User: The target is a WXG100 family type VII secretion target from a Planctomycetaceae bacterium.

Target sequence: MPQAIADPEELKRFASLLKQFNTDLVDRTNAMASQLESLSVTWRDQENKKFVEQFTEQLKGINRLVEVNDAYIPFLVRKAARLEEYLQQRFRDGDRFGSCRSRTRCGSRKITRMMRGERLT

Starting antibody Fv, with heavy (HC) and light (LC) chains each numbered sequentially: VH: EVQLLESGGGLVQPGGSLRLSCAASGFTFSDSRMAWVRQAPGKGLEWVSLLSYDGNKKYYADSVKGRFTISRDNSKNTLFLQMNRLRVEDTAVYFCVRQDYSYYGYFDLWGRGTLVTVSS VL: DIQMTQSPSTLSASVGDRVTMTCRASQTIFFYLAWYQQKPGKAPKLLIYQSDYLQSGIPSRFSGSGSGTEFTLTISSLQPDDVATYYCQQGFKTTTFGLGTKVEIK

Here is the predicted structure of the unmutated complex.
């Protein structure tokens, strides 16, 4: 099987999706925290205290998820940029080998066919 | 390198105006909320204004509301603070600060500050 | 507005001492609290975020704790480089800073 090469545009699209997911998650968790703070003005028994403590722990977990996702975003963008640079380099080098064939009645391999084999993903 | 660089500070008379600029580099500016924090000589830190990543939601401290306008130009990676009807109590070092989206509520990157002096 | 009260306003200690300062919010801010260090003539530097997470590049002798309305910054072994003013900041509703705790070596 030929080796798969990720599509740089799909990597960038997934990074954008992940960024939007993080934005929505932070916005929704902030809204929930604000509502709980408002509710806790009048709901002040022991059950509220336990709920607030548990909710606070869940908020920290959610913010940790946001941090992990945030680290992936620039990784995916850099990966896409390196793949674009690699693909541009291979197109230029392909023409160089085709030019060298005239030196010999012996053949050199076409780079273009190899580039097509790498586009399966 | 990730940095923020303020400019536009100076000496101005009461009632005057100044426009501060902040140039950002080394990060995706349009992904961050931006803010201004000031510090009067010998005093503590005071938040001035906060601006959403797209520039559409603007928040101001009561002490500057109606006199200061925060804005950004994401194509030039620049944050602005238009300060009108300046008062002596606006005298401070003004810091440009980044509130990274993933670190809700705090400022992880600070500029060096620009001094604004309001005196007659 | 959420009021942030820091104590003490000034703290004197010897090199090597464990020092502790507190920050109290007028209402719950859950864990949305940060600590900053500021040396004279310099911009503040983020030390602790989300109450107890250490910012990258900050020495491990700094630690934070607390949630709700009461928060603590601890320096486990005070160093001369730690002479500074320390500010707490809530980020739950807009933002508010405390008035600072000035740390000195006696």
């Amino acid at each position: 099987m030929p080796q798969a090469i990720a599509d740089p545009e799909e990597l960038k699209r997934f990074a954008s999706l992940l960024k939007q997911f993080n934005t929505d998650l932070v916005d929704r968790t902030n809204a929930m925290a604000s509502q709980l703070e408002s509710l806790s003005v009048t709901w002040r028994d022991q059950e509220n205290k336990k709920f607030v403590e548990q909710f606070t722990e869940q908020l920290k977990g959610i913010n940790r998820l946001v941090e992990v996702n945030d680290a992936y975003i620039p990784f995916l963008v850099r990966k896409a940029a390196r793949l674009e640079e690699y693909l541009q380099q291979r197109f230029r080098d392909g023409d160089r080998f085709g030019s060298c064939r005239s030196r010999t009645r012996c053949g050199s391999r076409k780079i273009t066919r190899m580039m097509r084999g790498e586009r399966l993903t | 390198e990730v940095q923020l660089l303020e400019s536009g500070g100076g000496l101005v008379q009461p009632g005057g105006s100044l426009r501060l600029s902040c140039a950002a580099s080394g990060f995706t500016f349009s992904d961050s909320r931006m803010a201004w924090v000031r510090q009067a000589p010998g005093k503590g830190l005071e938040w001035v204004s906060l601006l959403s990543y797209d520039g559409n939601k603007k928040y101001y401290a009561d002490s500057v509301k109606g006199r200061f306008t925060i804005s950004r130009d994401n194509s030039k990676n620049t944050l602005f603070l238009q300060m009108n009807r300046l008062r002596v109590e606006d005298t401070a070092v003004y810091f440009c600060v980044r509130q990274d989206y993933s670190y809700y509520g705090y400022f992880d990157l600070w500029g060096r500050g620009t001094l604004v002096t309001v005196s007659s | 507005d959420i009021q942030m009260t820091q104590s003490p306003s000034t703290l004197s200690a010897s090199v090597g001492d464990r020092v502790t300062m507190t920050c109290r919010a007028s209402q719950t801010i859950f864990f949305y609290l940060a600590w900053y260090q500021q040396k004279p003539g310099k911009a503040p530097k983020l030390l602790i975020y989300q109450s107890d997470y250490l910012q990258s590049g900050i020495p491990s002798r700094f630690s934070g704790s607390g949630s709700g309305t009461e928060f603590t910054l601890t320096i486990s072994s005070l160093q001369p480089d730690d002479v500074a003013t320390y500010y707490c900041q809530q980020g739950f509703k807009t933002t508010t800073f405390g008035l600072g705790t000035k740390v000195e070596i006696k």

Advisor: Every structure and binding outcome here is predicted by modelling, not measured.

User: Consider LC F92V, in CDR-L3, where the phenylalanine rests on target A33 and E37. Is it predicted to raise, lower or preserve binding?

Advisor: Lower it, so the starting design remains the incumbent. The variant cannot be placed reliably, but valine may be too short to cover that stretch of helix.

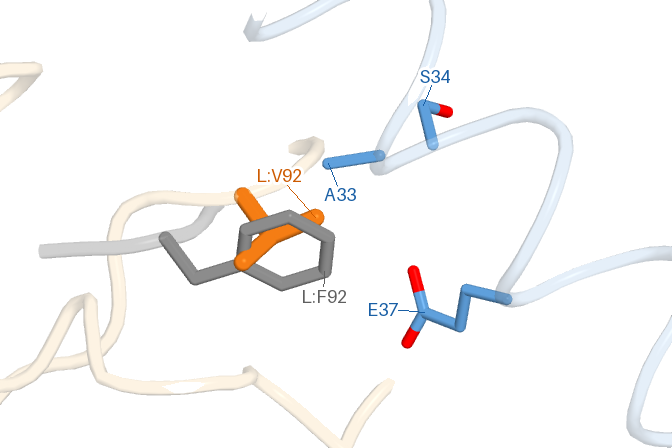
LC F92V beside target A33, S34 and E37, with the old side chain gray, the new one orange and target residues blue. Dashes in these pictures mark polar contacts in a single prediction; a bond that most other predictions lack is treated as absent in the text.

User: Is LC F92S, replacing the same ring, a predicted improvement?

Advisor: No, it is a large step backward, again without a dependable pose. Small, polar serine probably gives up even more nonpolar contact than valine.

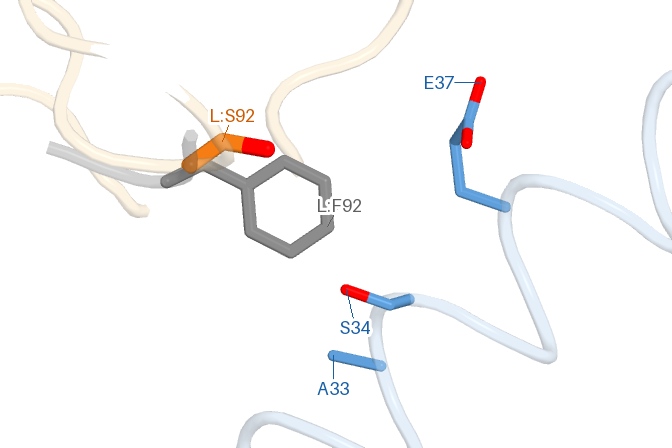
LC F92S laid onto the incumbent's pose, near target A33, S34 and E37.

User: HC S102, in CDR-H3, hydrogen-bonds to target D70. Is HC S102T expected to bind less well?

Advisor: No, it is expected to bind better and becomes the incumbent. Threonine trades that bond for packing against target V66 and D70, while HC Y101 now bonds to D70. The added methyl may seat the loop more snugly.

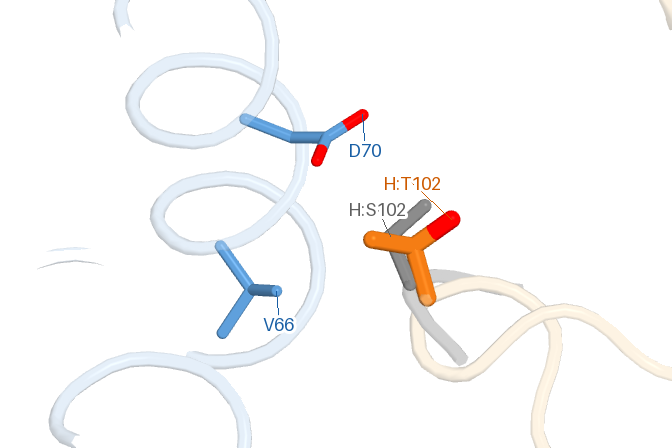
HC S102T with target V66 and D70.

User: HC Y101 lies against target K19, N22 and D70, hydrogen-bonding to N22 and D70. Is HC Y101R predicted to bind more strongly?

Advisor: No, it appears comparable, and tyrosine stays. Arginine finds no lasting contact, but the pose shifts, bringing HC T102 onto target V26 and HC Y103 onto target V66 and E67. Those gains may offset the loss.

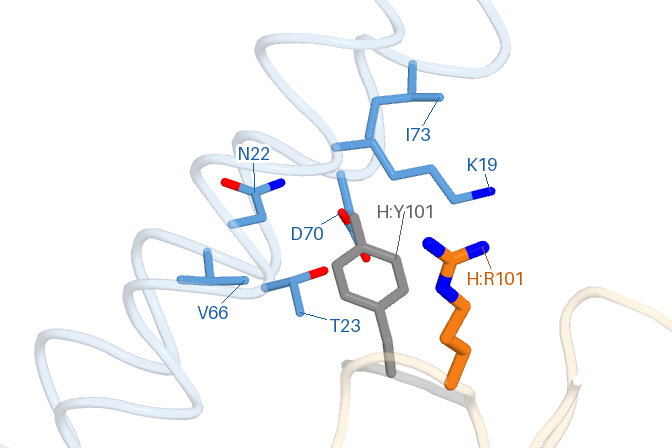
HC Y101R with target K19, N22, T23, V66, D70 and I73.

User: Consider HC Q99E/LC F30I. HC Q99, in CDR-H3, has no stable target contact; LC F30, in CDR-L1, touches target A33, L36, E37 and V52. Does predicted binding rise, fall or hold?

Advisor: It falls sharply, and both changes are dropped. With no trustworthy pose, neither the new charge nor the branched isoleucine can be singled out.

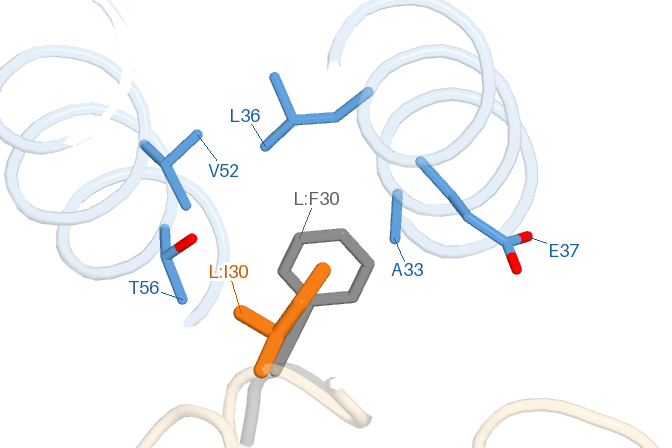
LC F30I laid onto the incumbent's pose, near target A33, L36, E37, V52 and T56.

User: LC F31 meets target T56, L59 and K60. LC Y53, in CDR-L2, leans on target K60 and R64 and hydrogen-bonds to the K60 backbone. Is LC F31Y/Y53W a predicted improvement?

Advisor: Yes, and both changes join the incumbent. LC Y31 keeps the ring's packing and adds a hydrogen bond to target N63. LC W53 loses the backbone bond but spreads across target K60, N63, R64 and E67. The added hydroxyl, the broader ring or both could be responsible.

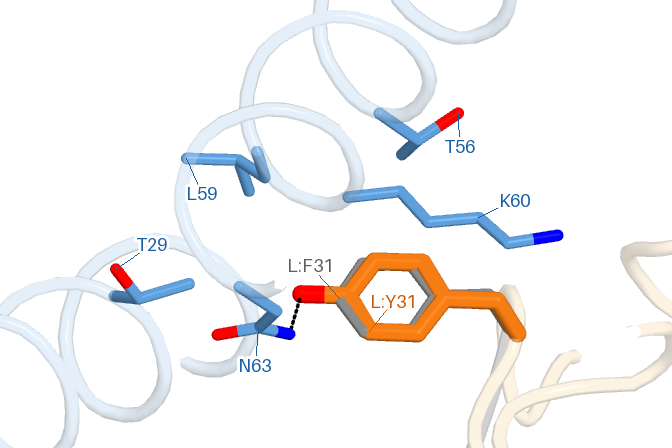
LC F31Y with target T29, T56, L59, K60 and N63.

User: HC Y104, in CDR-H3, sits against target N30. Is HC Y104S expected to bind less well?

Advisor: Yes, less well in the model. Serine hydrogen-bonds to target N30, but HC Y101 loses target N22 and LC W53 loses target K60. A small polar group seems a poor substitute for the ring's bulk, so tyrosine stays.

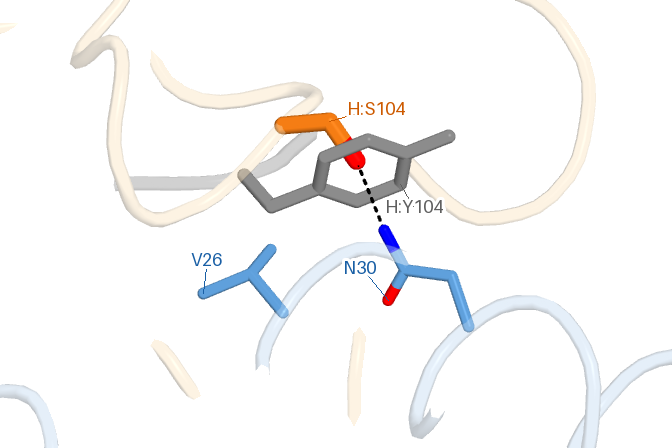
HC Y104S with target V26 and N30.

User: LC Y32 hydrogen-bonds to target N30 and covers N30 and A33. Framework residue LC Y49 touches and hydrogen-bonds to target E67. Is LC Y32R/Y49P predicted to bind more strongly?

Advisor: No, predicted binding is far weaker. Arginine keeps the bond to target N30 without the packing, proline has no steady contact, and the pose moves. Losing the rings may hurt, and proline may distort the framework, but this trial cannot separate those effects.

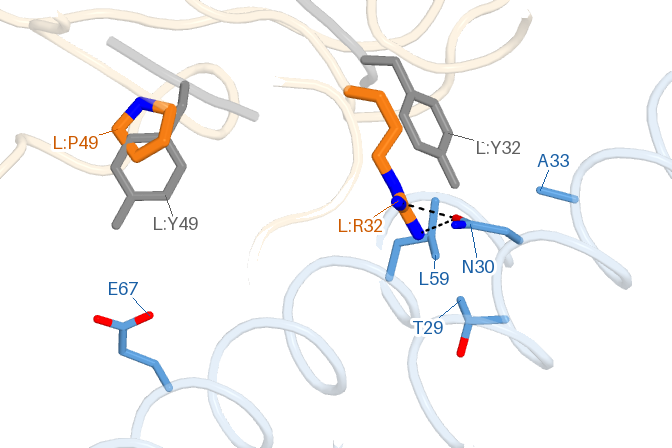
LC Y32R/Y49P with target T29, N30, A33, L59 and E67.

User: Consider LC W53L, replacing the ring that spans target K60, N63, R64 and E67. Does it raise, lower or preserve predicted binding?

Advisor: Lowers it. Leucine only grazes target R64, and the pose shifts. These polar side chains appear to favor a broad, flat ring over a compact hydrophobic group.

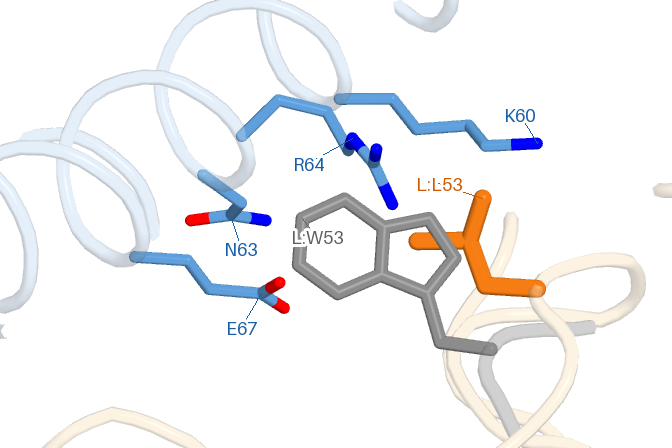
LC W53L with target K60, N63, R64 and E67.

User: Is LC Y49T, replacing the tyrosine bonded to target E67, a predicted improvement?

Advisor: No, it is a step backward. Threonine makes no persistent contact. In the altered pose HC Y103 takes up target E67 and LC D52 pairs with target R64, but LC W53 leaves target K60 and N63. Threonine's hydroxyl probably lacks the necessary reach.

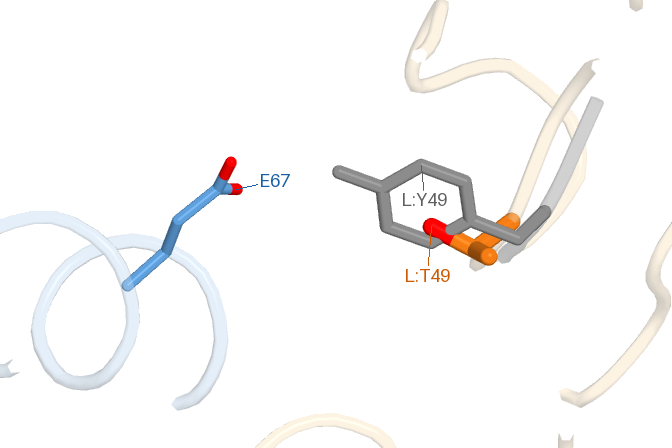
LC Y49T with target E67.

User: HC D108, in CDR-H3, has no regular partner on the target. Is HC D108W expected to bind less well?

Advisor: Yes, the prediction is much worse. Tryptophan finds no steady partner either, and despite gains elsewhere, LC Y32 loses target N30 and A33. An aspartate here often braces the base of CDR-H3, so the harm may be indirect.

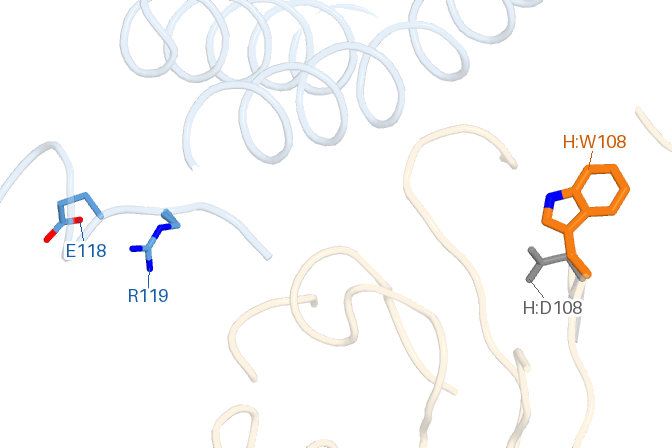
HC D108W with target E118 and R119.

User: Is HC D108Y, at the same position, predicted to bind more strongly than the incumbent?

Advisor: No, it is predicted to bind more weakly. Tyrosine also lacks stable target contact, while HC Y101 loses its bond to target N22 and LC F30 leaves target V52. Both aromatic replacements fit a structural role for the aspartate, which stays.

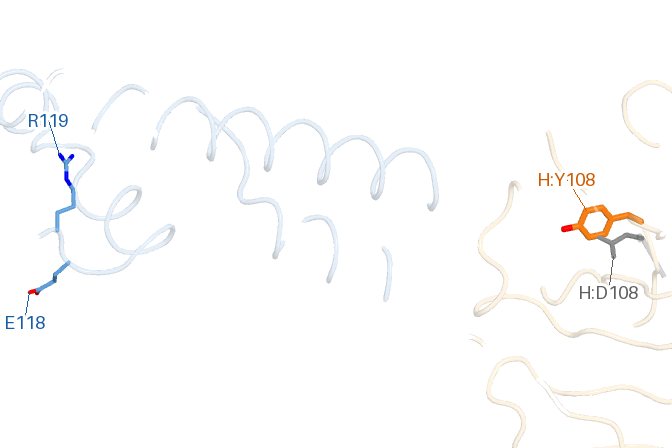
HC D108Y with target E118 and R119.

User: Consider HC R98K/LC Q27M. HC R98, at the base of CDR-H3, makes no steady target contact; LC Q27, in CDR-L1, hydrogen-bonds to target E37. Does predicted binding rise, fall or hold?

Advisor: It falls. Lysine has no steady contact either, and methionine touches target E37 without the hydrogen bond. A nonpolar partner may suit that carboxylate poorly, or lysine may support the loop less well.

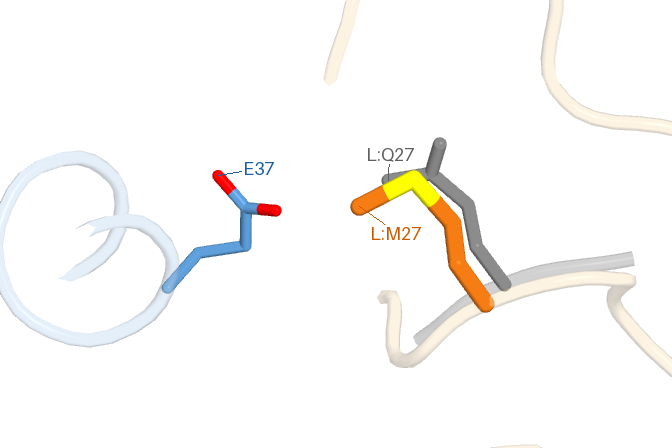
LC Q27M with target E37.

User: LC F30 now contacts target A33, L36, E37, V52 and T56. Is LC F30L a predicted improvement?

Advisor: Yes, and it becomes the incumbent. Leucine touches only target A33 and L36. HC Y101 gains target V26, while LC Q27 loses its bond to target E37 and LC Y32 its packing against target N30. These contacts do not readily explain the gain, though leucine may fit with less strain. Isoleucine appears only alongside HC Q99E, so its own effect is unknown.

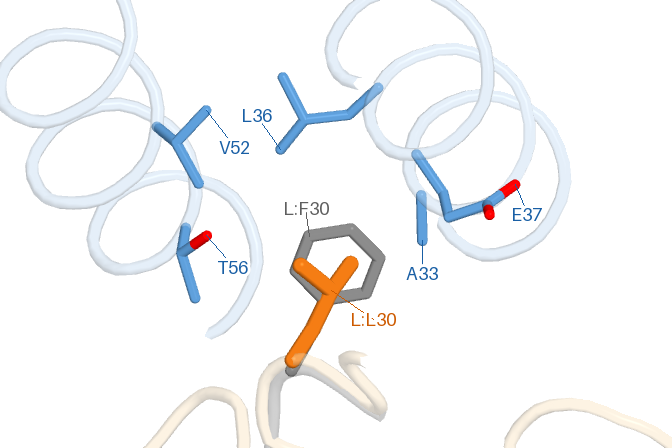
LC F30L with target A33, L36, E37, V52 and T56.

User: LC Y32 still hydrogen-bonds to target N30 and rests on target A33. Is LC Y32K expected to bind less well?

Advisor: Yes, predicted binding weakens. Lysine merely brushes target N30, and LC Q50 loses its hold on target N63. As with the arginine variant, a flexible cation may be unable to combine packing and hydrogen bonding as tyrosine does.

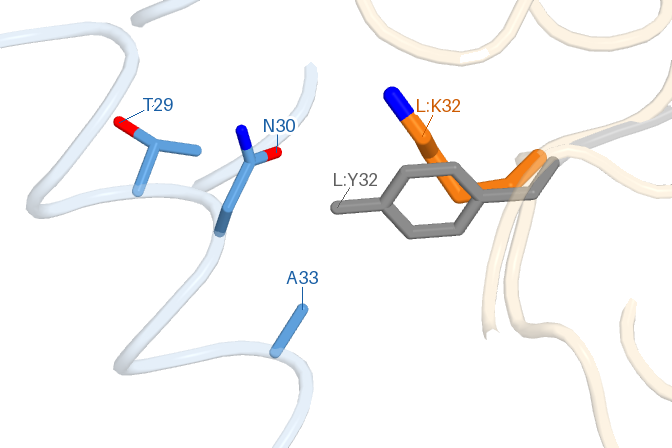
LC Y32K with target T29, N30 and A33.

User: Which design is best overall?

Advisor: The incumbent, carrying HC S102T and LC F30L/F31Y/Y53W. It is predicted to bind far better than the start, with moderate confidence in its modelled interface.

Final sequence: VH: EVQLLESGGGLVQPGGSLRLSCAASGFTFSDSRMAWVRQAPGKGLEWVSLLSYDGNKKYYADSVKGRFTISRDNSKNTLFLQMNRLRVEDTAVYFCVRQDYTYYGYFDLWGRGTLVTVSS VL: DIQMTQSPSTLSASVGDRVTMTCRASQTILYYLAWYQQKPGKAPKLLIYQSDWLQSGIPSRFSGSGSGTEFTLTISSLQPDDVATYYCQQGFKTTTFGLGTKVEIK

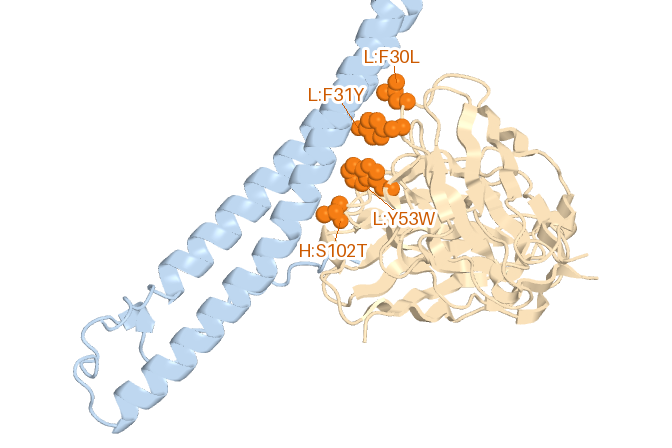
The final complex, with the target pale blue, the binder pale orange and side chains that differ from the start as orange spheres.

User: What does this target want from a binder?

Advisor: The predictions favor aromatic rings laid along its helices, often with hydrogen bonds. Tyrosines at LC 32 and 49 serve target N30 and E67, LC F92 covers target A33 and E37, and HC Y104 rests on target N30. LC Y31 and W53, favored as a pair, engage the patch around target K60 and N63.

Smaller side chains are preferred at LC 30, where leucine meets target A33 and L36, and at HC 102, where threonine meets target D70. HC Y101 makes broad contact, although arginine fares about as well. Salt bridges join HC D31, LC D52 and LC K93 to target K19, K60 and E37 respectively, but no trial tests them.

The predictions argue against shrinking the rings at LC 49, 53 and 92 or HC 104, putting a cation at LC 32, or replacing HC D108 with an aromatic, even though that aspartate has no steady contact with the target.